Mutating a nanobody against an SCP domain-containing protein

The target is an SCP domain-containing protein from Panagrellus redivivus.

Target sequence: MADFNLEDFRAKMLKDINEIRVIHSAEPLAFDPEINSSAQAWAEKLAAAGKLLHRTDAKYGENLAFTTYIQGFDPVKLWYSEEPKANYTQLGQNANCFHFTQLVWKKSKHIGIGVAKSPNKAGWFIVADFDPPGNVLGTFAANVSPKTT

Starting nanobody, numbered sequentially along the chain: QVQLQESGGGLVQAGGSLRLSCAASGGTFDDYTMGWFRQAPGKEREFVAASLRFLNLSYYADSVRGRFTISRDNAKNTVYLEMNSLKPEDTAVYYCAAKSLLRLGLKRSEKYAFWGQGTQVTVSS

All complexes here are computer models, and all binding outcomes are predicted from them rather than measured.

The first design, L55→F/L102→A, is predicted to weaken binding greatly relative to the starting nanobody, which remains the incumbent, or best design so far. Originally, L55 in the binder's CDR2 loop rests against target K77, and L102 in CDR3 against target N18 and P28. The mutant cannot be placed reliably on the target, so crowding by the ring and packing lost with alanine are only possible explanations.

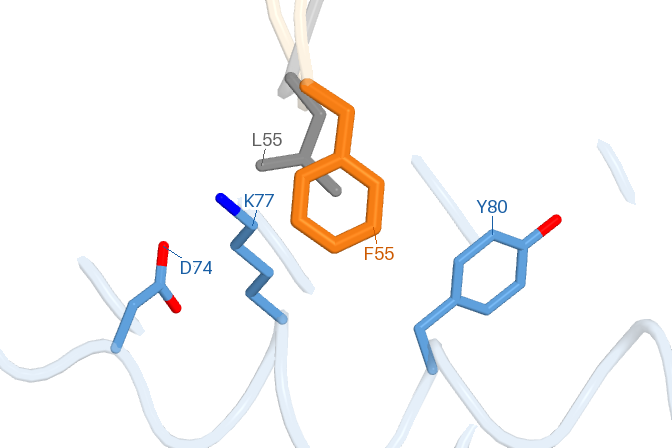
Binder L55→F beside target D74, K77 and Y80, with the old side chain gray, the new one orange and target residues blue. Only one of the repeated predictions is pictured each time, with dashes for its possible hydrogen bonds; the text counts only contacts that most of the models share.

L57→Y/L104→M/G105→S/K107→S is computed to be unfavorable. In the incumbent, L104 meets target V22 and K107 meets target T149, while L57 and G105 only graze the surface. The mutant's contacts are uncertain, and no single mutation can be blamed.

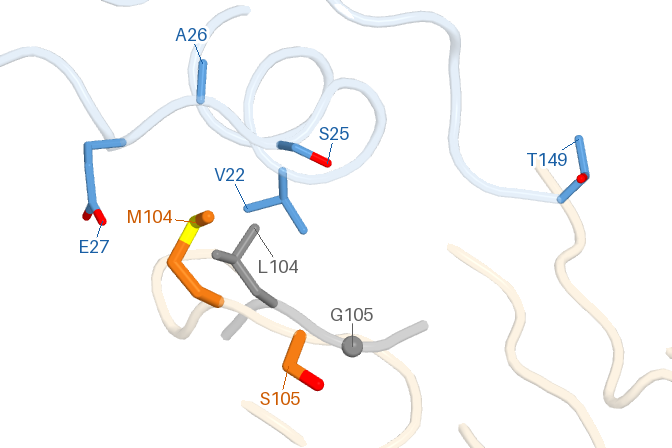
Binder L104→M/G105→S near target V22, S25, E27 and T149.

With L52→F/F54→G, predicted binding weakens sharply. In CDR2, L52 lies against target E19 and I23, while F54 nestles among target D16, E19, I20, V76, K77 and Y80, all in helices. No dependable pose emerges, but glycine would presumably leave the ring's pocket empty.

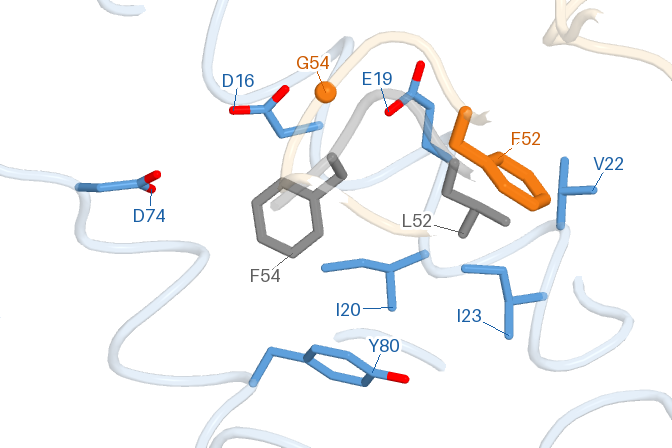
Binder L52→F/F54→G among target D16, E19, I20, I23 and Y80.

L52→F/F54→Q/L57→V/L104→V is computed to be strongly unfavorable, and its placement is unresolved. Flexible, polar glutamine may be a poor substitute for the ring that packs against target I20 and V76. However, this design shares L52→F with the previous one, so neither isolates position 54.

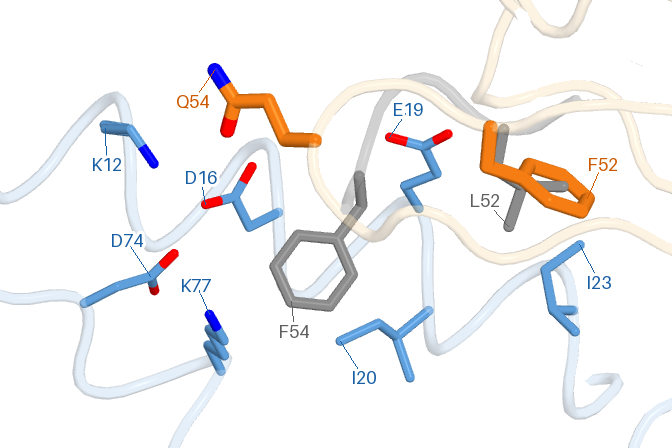
Binder L52→F/F54→Q, laid onto the incumbent's pose, near target D16, E19, I20 and I23.

The pair L52→E/L102→Y is predicted to weaken binding greatly. Glutamate would bring a negative charge beside target E19, and tyrosine would need more room than leucine against target N18 and P28. Without a trustworthy model of the mutant complex, repulsion and crowding remain inferences.

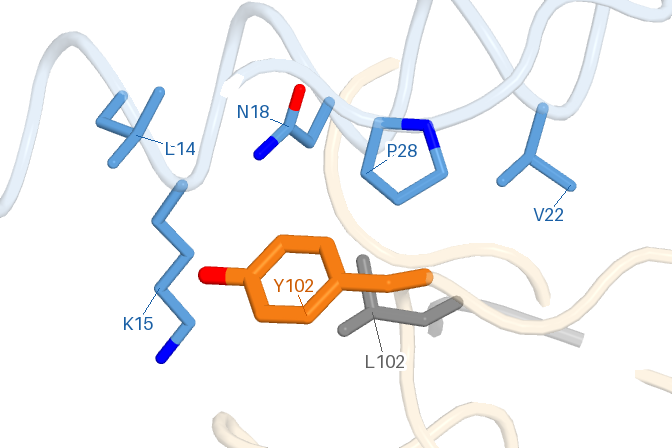
Binder L102→Y beside target N18, V22 and P28.

On its own, F54→L is computed to be unfavorable. Leucine keeps the position hydrophobic but gives up the broad, flat ring that reaches from target D16 to Y80. Its own contacts cannot be assigned, yet this single mutation suggests that hydrophobicity alone does not satisfy the pocket.

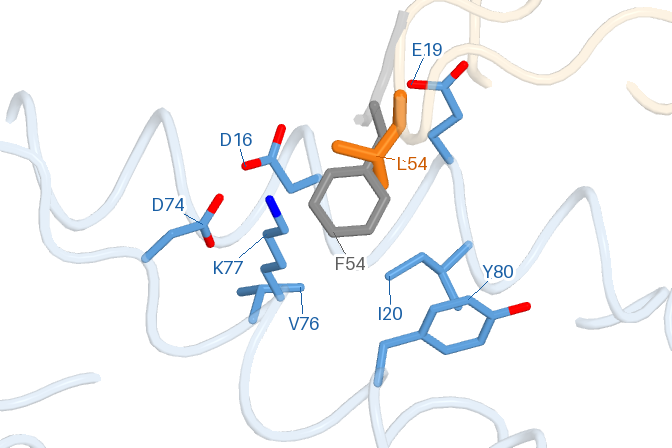
Binder F54→L among target D16, I20, V76, K77 and Y80.

On its own, F54→Y is predicted to strengthen binding, and this design becomes the incumbent. The residue still packs against target D16, E19, I20 and V76 and keeps its backbone hydrogen bond to E19. It trades packing on target K77 and Y80 for contact with D74, and gains hydrogen bonds to D74 and the K77 backbone. The likely lesson is that a hydroxyl pays off when a ring already points toward polar partners. Elsewhere, binder Y59 and K107 pick up contact with target T148.

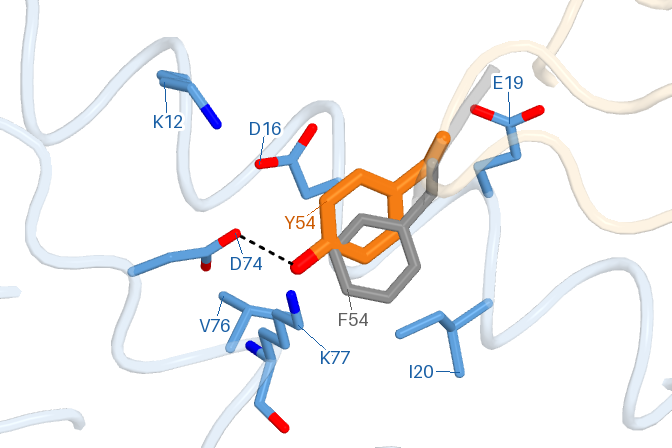
Binder F54→Y among target E19, I20, D74, V76 and K77.

L101→I/K107→R, both in CDR3, is computed to be favorable, and the pair joins Y54 in the incumbent. Isoleucine lies against target K15 and E19, as leucine does. Arginine keeps lysine's packing and hydrogen bond at target T149, while positions 107 and 59 both lose their packing on target T148. These contacts do not explain the gain.

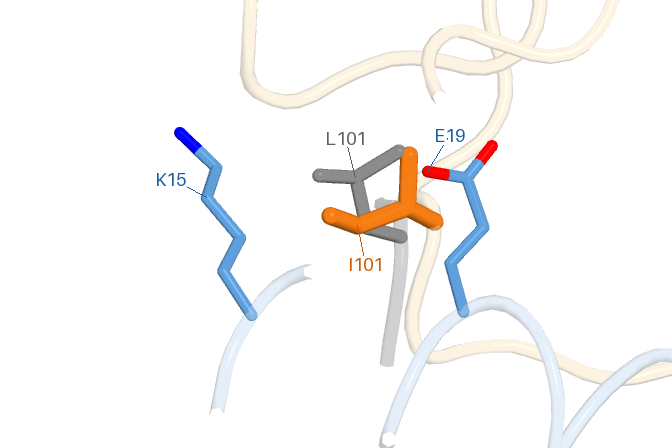
Binder L101→I beside target K15 and E19.

Y54→P/R107→Y is predicted to weaken binding severely and yields no reliable pose. Proline has neither the aromatic ring nor the hydroxyl of Y54, and it constrains a backbone that hydrogen bonds to target E19. That is a plausible cause, although replacing R107 may also cost its hydrogen bond to the backbone of target T149.

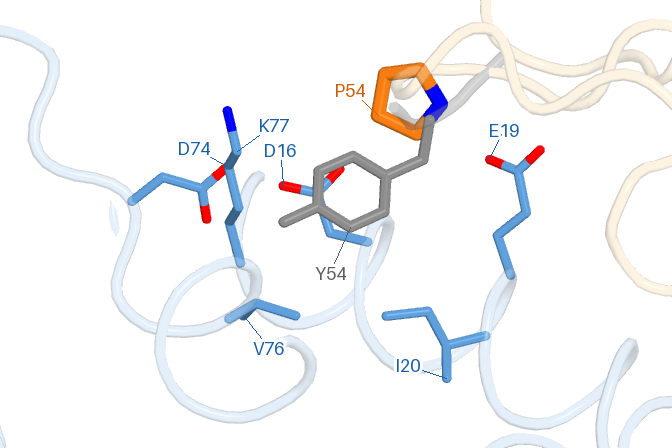
Binder Y54→P, laid onto the incumbent's pose, near target E19, I20, D74 and K77.

The design L52→R/Y54→H/I101→N/R107→N is computed to be highly unfavorable. Histidine may be too short to reproduce tyrosine's hydrogen bond to target D74, and asparagine offers less nonpolar surface than I101 to target K15 and E19. The model does not settle on a binding mode, and the effects of the mutations cannot be separated.

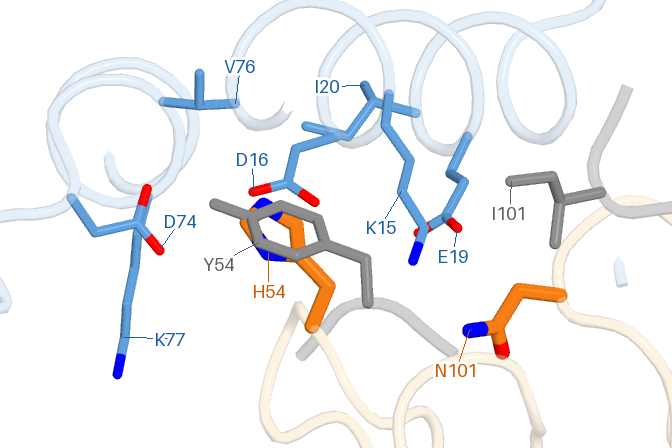
Binder Y54→H/I101→N near target K15, E19, D74 and K77.

Predicted binding weakens greatly with R53→S/Y59→W/L102→Q/L104→V. The incumbent's R53, in CDR2, forms salt bridges with target D16 and E19, which a short, neutral serine cannot make. The CDR3 mutations could also loosen packing on target N18, V22 and P28, though the new geometry is too uncertain to tell.

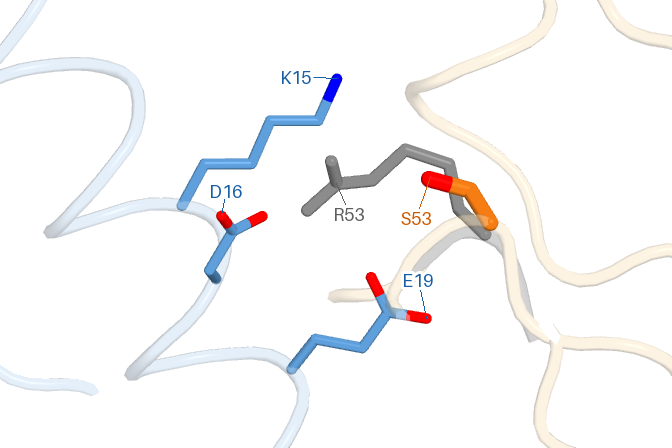
Binder R53→S beside target K15, D16 and E19.

M34→Y/L57→S/R103→I/R107→G is computed to be unfavorable. Position 34 in CDR1 makes no lasting target contact before or after, and positions 57 and 103 stay marginal. Glycine gives up arginine's packing and hydrogen bond at target T149, and binder D30 loses its salt bridge to target K15. Either loss could contribute.

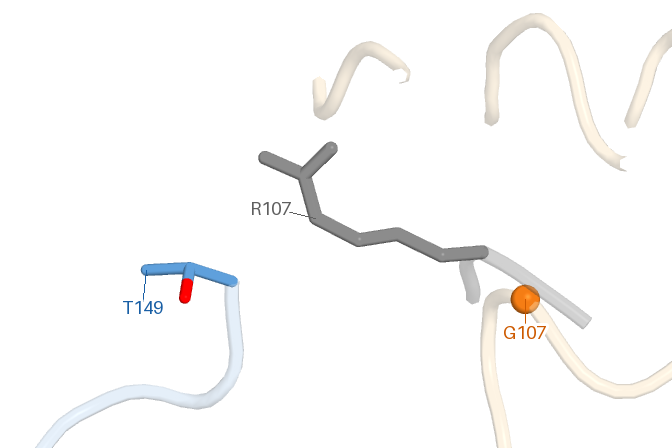
Binder R107→G beside target T149.

L57→E/Y59→G/L102→I/R107→K is predicted to weaken binding substantially, with no clear placement on the target. In the incumbent, L57 and Y59 both skim target I23, so a charge at one and no side chain at the other may suit that hydrophobic spot poorly. Isoleucine could also fit target N18 and P28 less well than L102 does.

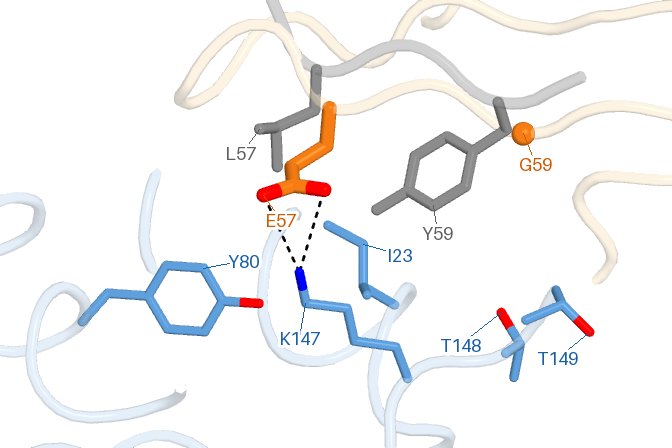
Binder L57→E/Y59→G near target I23, Y80, K147 and T148.

The combination L55→G/L102→M/R103→Y/L104→R is computed to be strongly unfavorable. The nanobody adopts a different pose, in which position 55 no longer meets target K77 and Y80. Binder M102 sits against target R55 and A58, binder Y103 against target K59, and binder R104 forms salt bridges with target D32 and D131. Such contacts can look attractive, but they apparently fail to make up for the original interface.

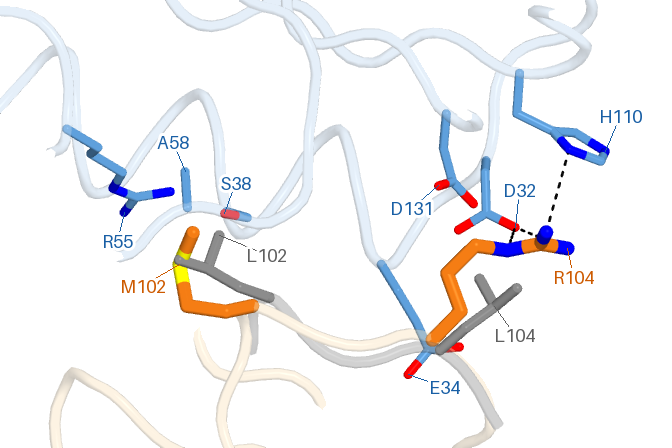
Binder L102→M/L104→R near target D32, R55, A58, H110 and D131, with the incumbent laid onto the new pose.

The single mutation L55→P is predicted to weaken binding greatly. Leucine covers target K77 and Y80, whereas proline reaches only Y80, and binder L52 also loses its packing on target E19. Proline's rigid backbone may distort the loop right beside Y54.

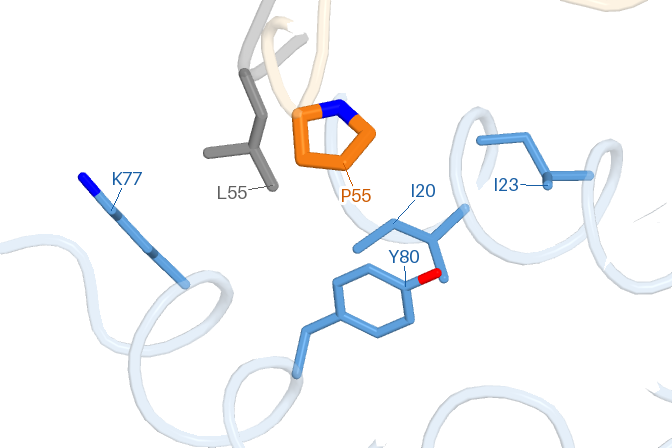
Binder L55→P near target I20, I23, K77 and Y80.

L52→G/Y59→M/R103→V/L106→I is predicted to strengthen binding greatly and becomes the incumbent. Where Y59 and L106 make only glancing contact, M59 now presses on target I23 and I106 on target V22 and I23. Binder L57 settles against target I23 and Y80, and binder S58 gains a backbone hydrogen bond to target K147. G52 gives up leucine's packing and only brushes target E19, while position 103 stays peripheral. Removing the side chain at 52 may let its neighbors close around the hydrophobic patch, but no mutation is tested alone.

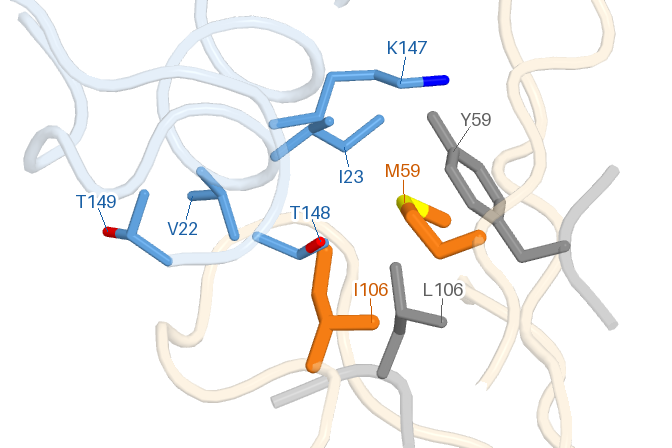
Binder Y59→M/L106→I near target V22, I23, K147 and T148.

The best design overall carries L52→G/F54→Y/Y59→M/L101→I/R103→V/L106→I/K107→R. Its interface is modeled with confidence, and it is predicted to bind far more strongly than the starting nanobody.

Its sequence: QVQLQESGGGLVQAGGSLRLSCAASGGTFDDYTMGWFRQAPGKEREFVAASGRYLNLSMYADSVRGRFTISRDNAKNTVYLEMNSLKPEDTAVYYCAAKSILVLGIRRSEKYAFWGQGTQVTVSS

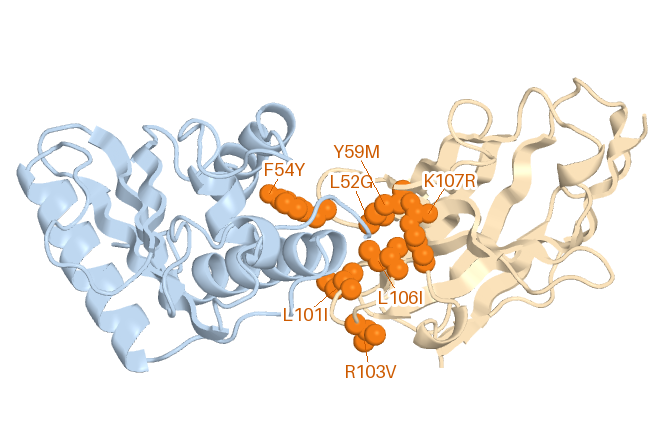
The whole final complex, with the target pale blue, the binder pale orange and side chains that differ from the start as orange spheres.

Against this target, the predictions favor a binder anchored by CDR2. Tyrosine is the preferred residue among those tried at position 54, with its ring against target I20 and V76 and hydrogen bonds to target D74 and the K77 backbone. Complementary charges lie nearby: binder R53 pairs with target D16 and E19, and binder D30 and D31 pair with target K15.

The predictions also favor aliphatic side chains around target V22, I23 and Y80, supplied by binder L55, L57, M59, L104 and I106, in combination with glycine at 52. Binder I101 and L102 extend the packing to target K15, E19 and P28, and the long side chain of binder R107 reaches target T148.

The clearest things to avoid are leucine in place of the ring at 54 and proline at 55, each computed to be unfavorable alone. Designs with several mutations suggest, less firmly, avoiding other replacements for Y54, the loss of R53, a charged or aromatic residue at 52, and polar residues at the binder's hydrophobic positions 57, 101, 102 and 104.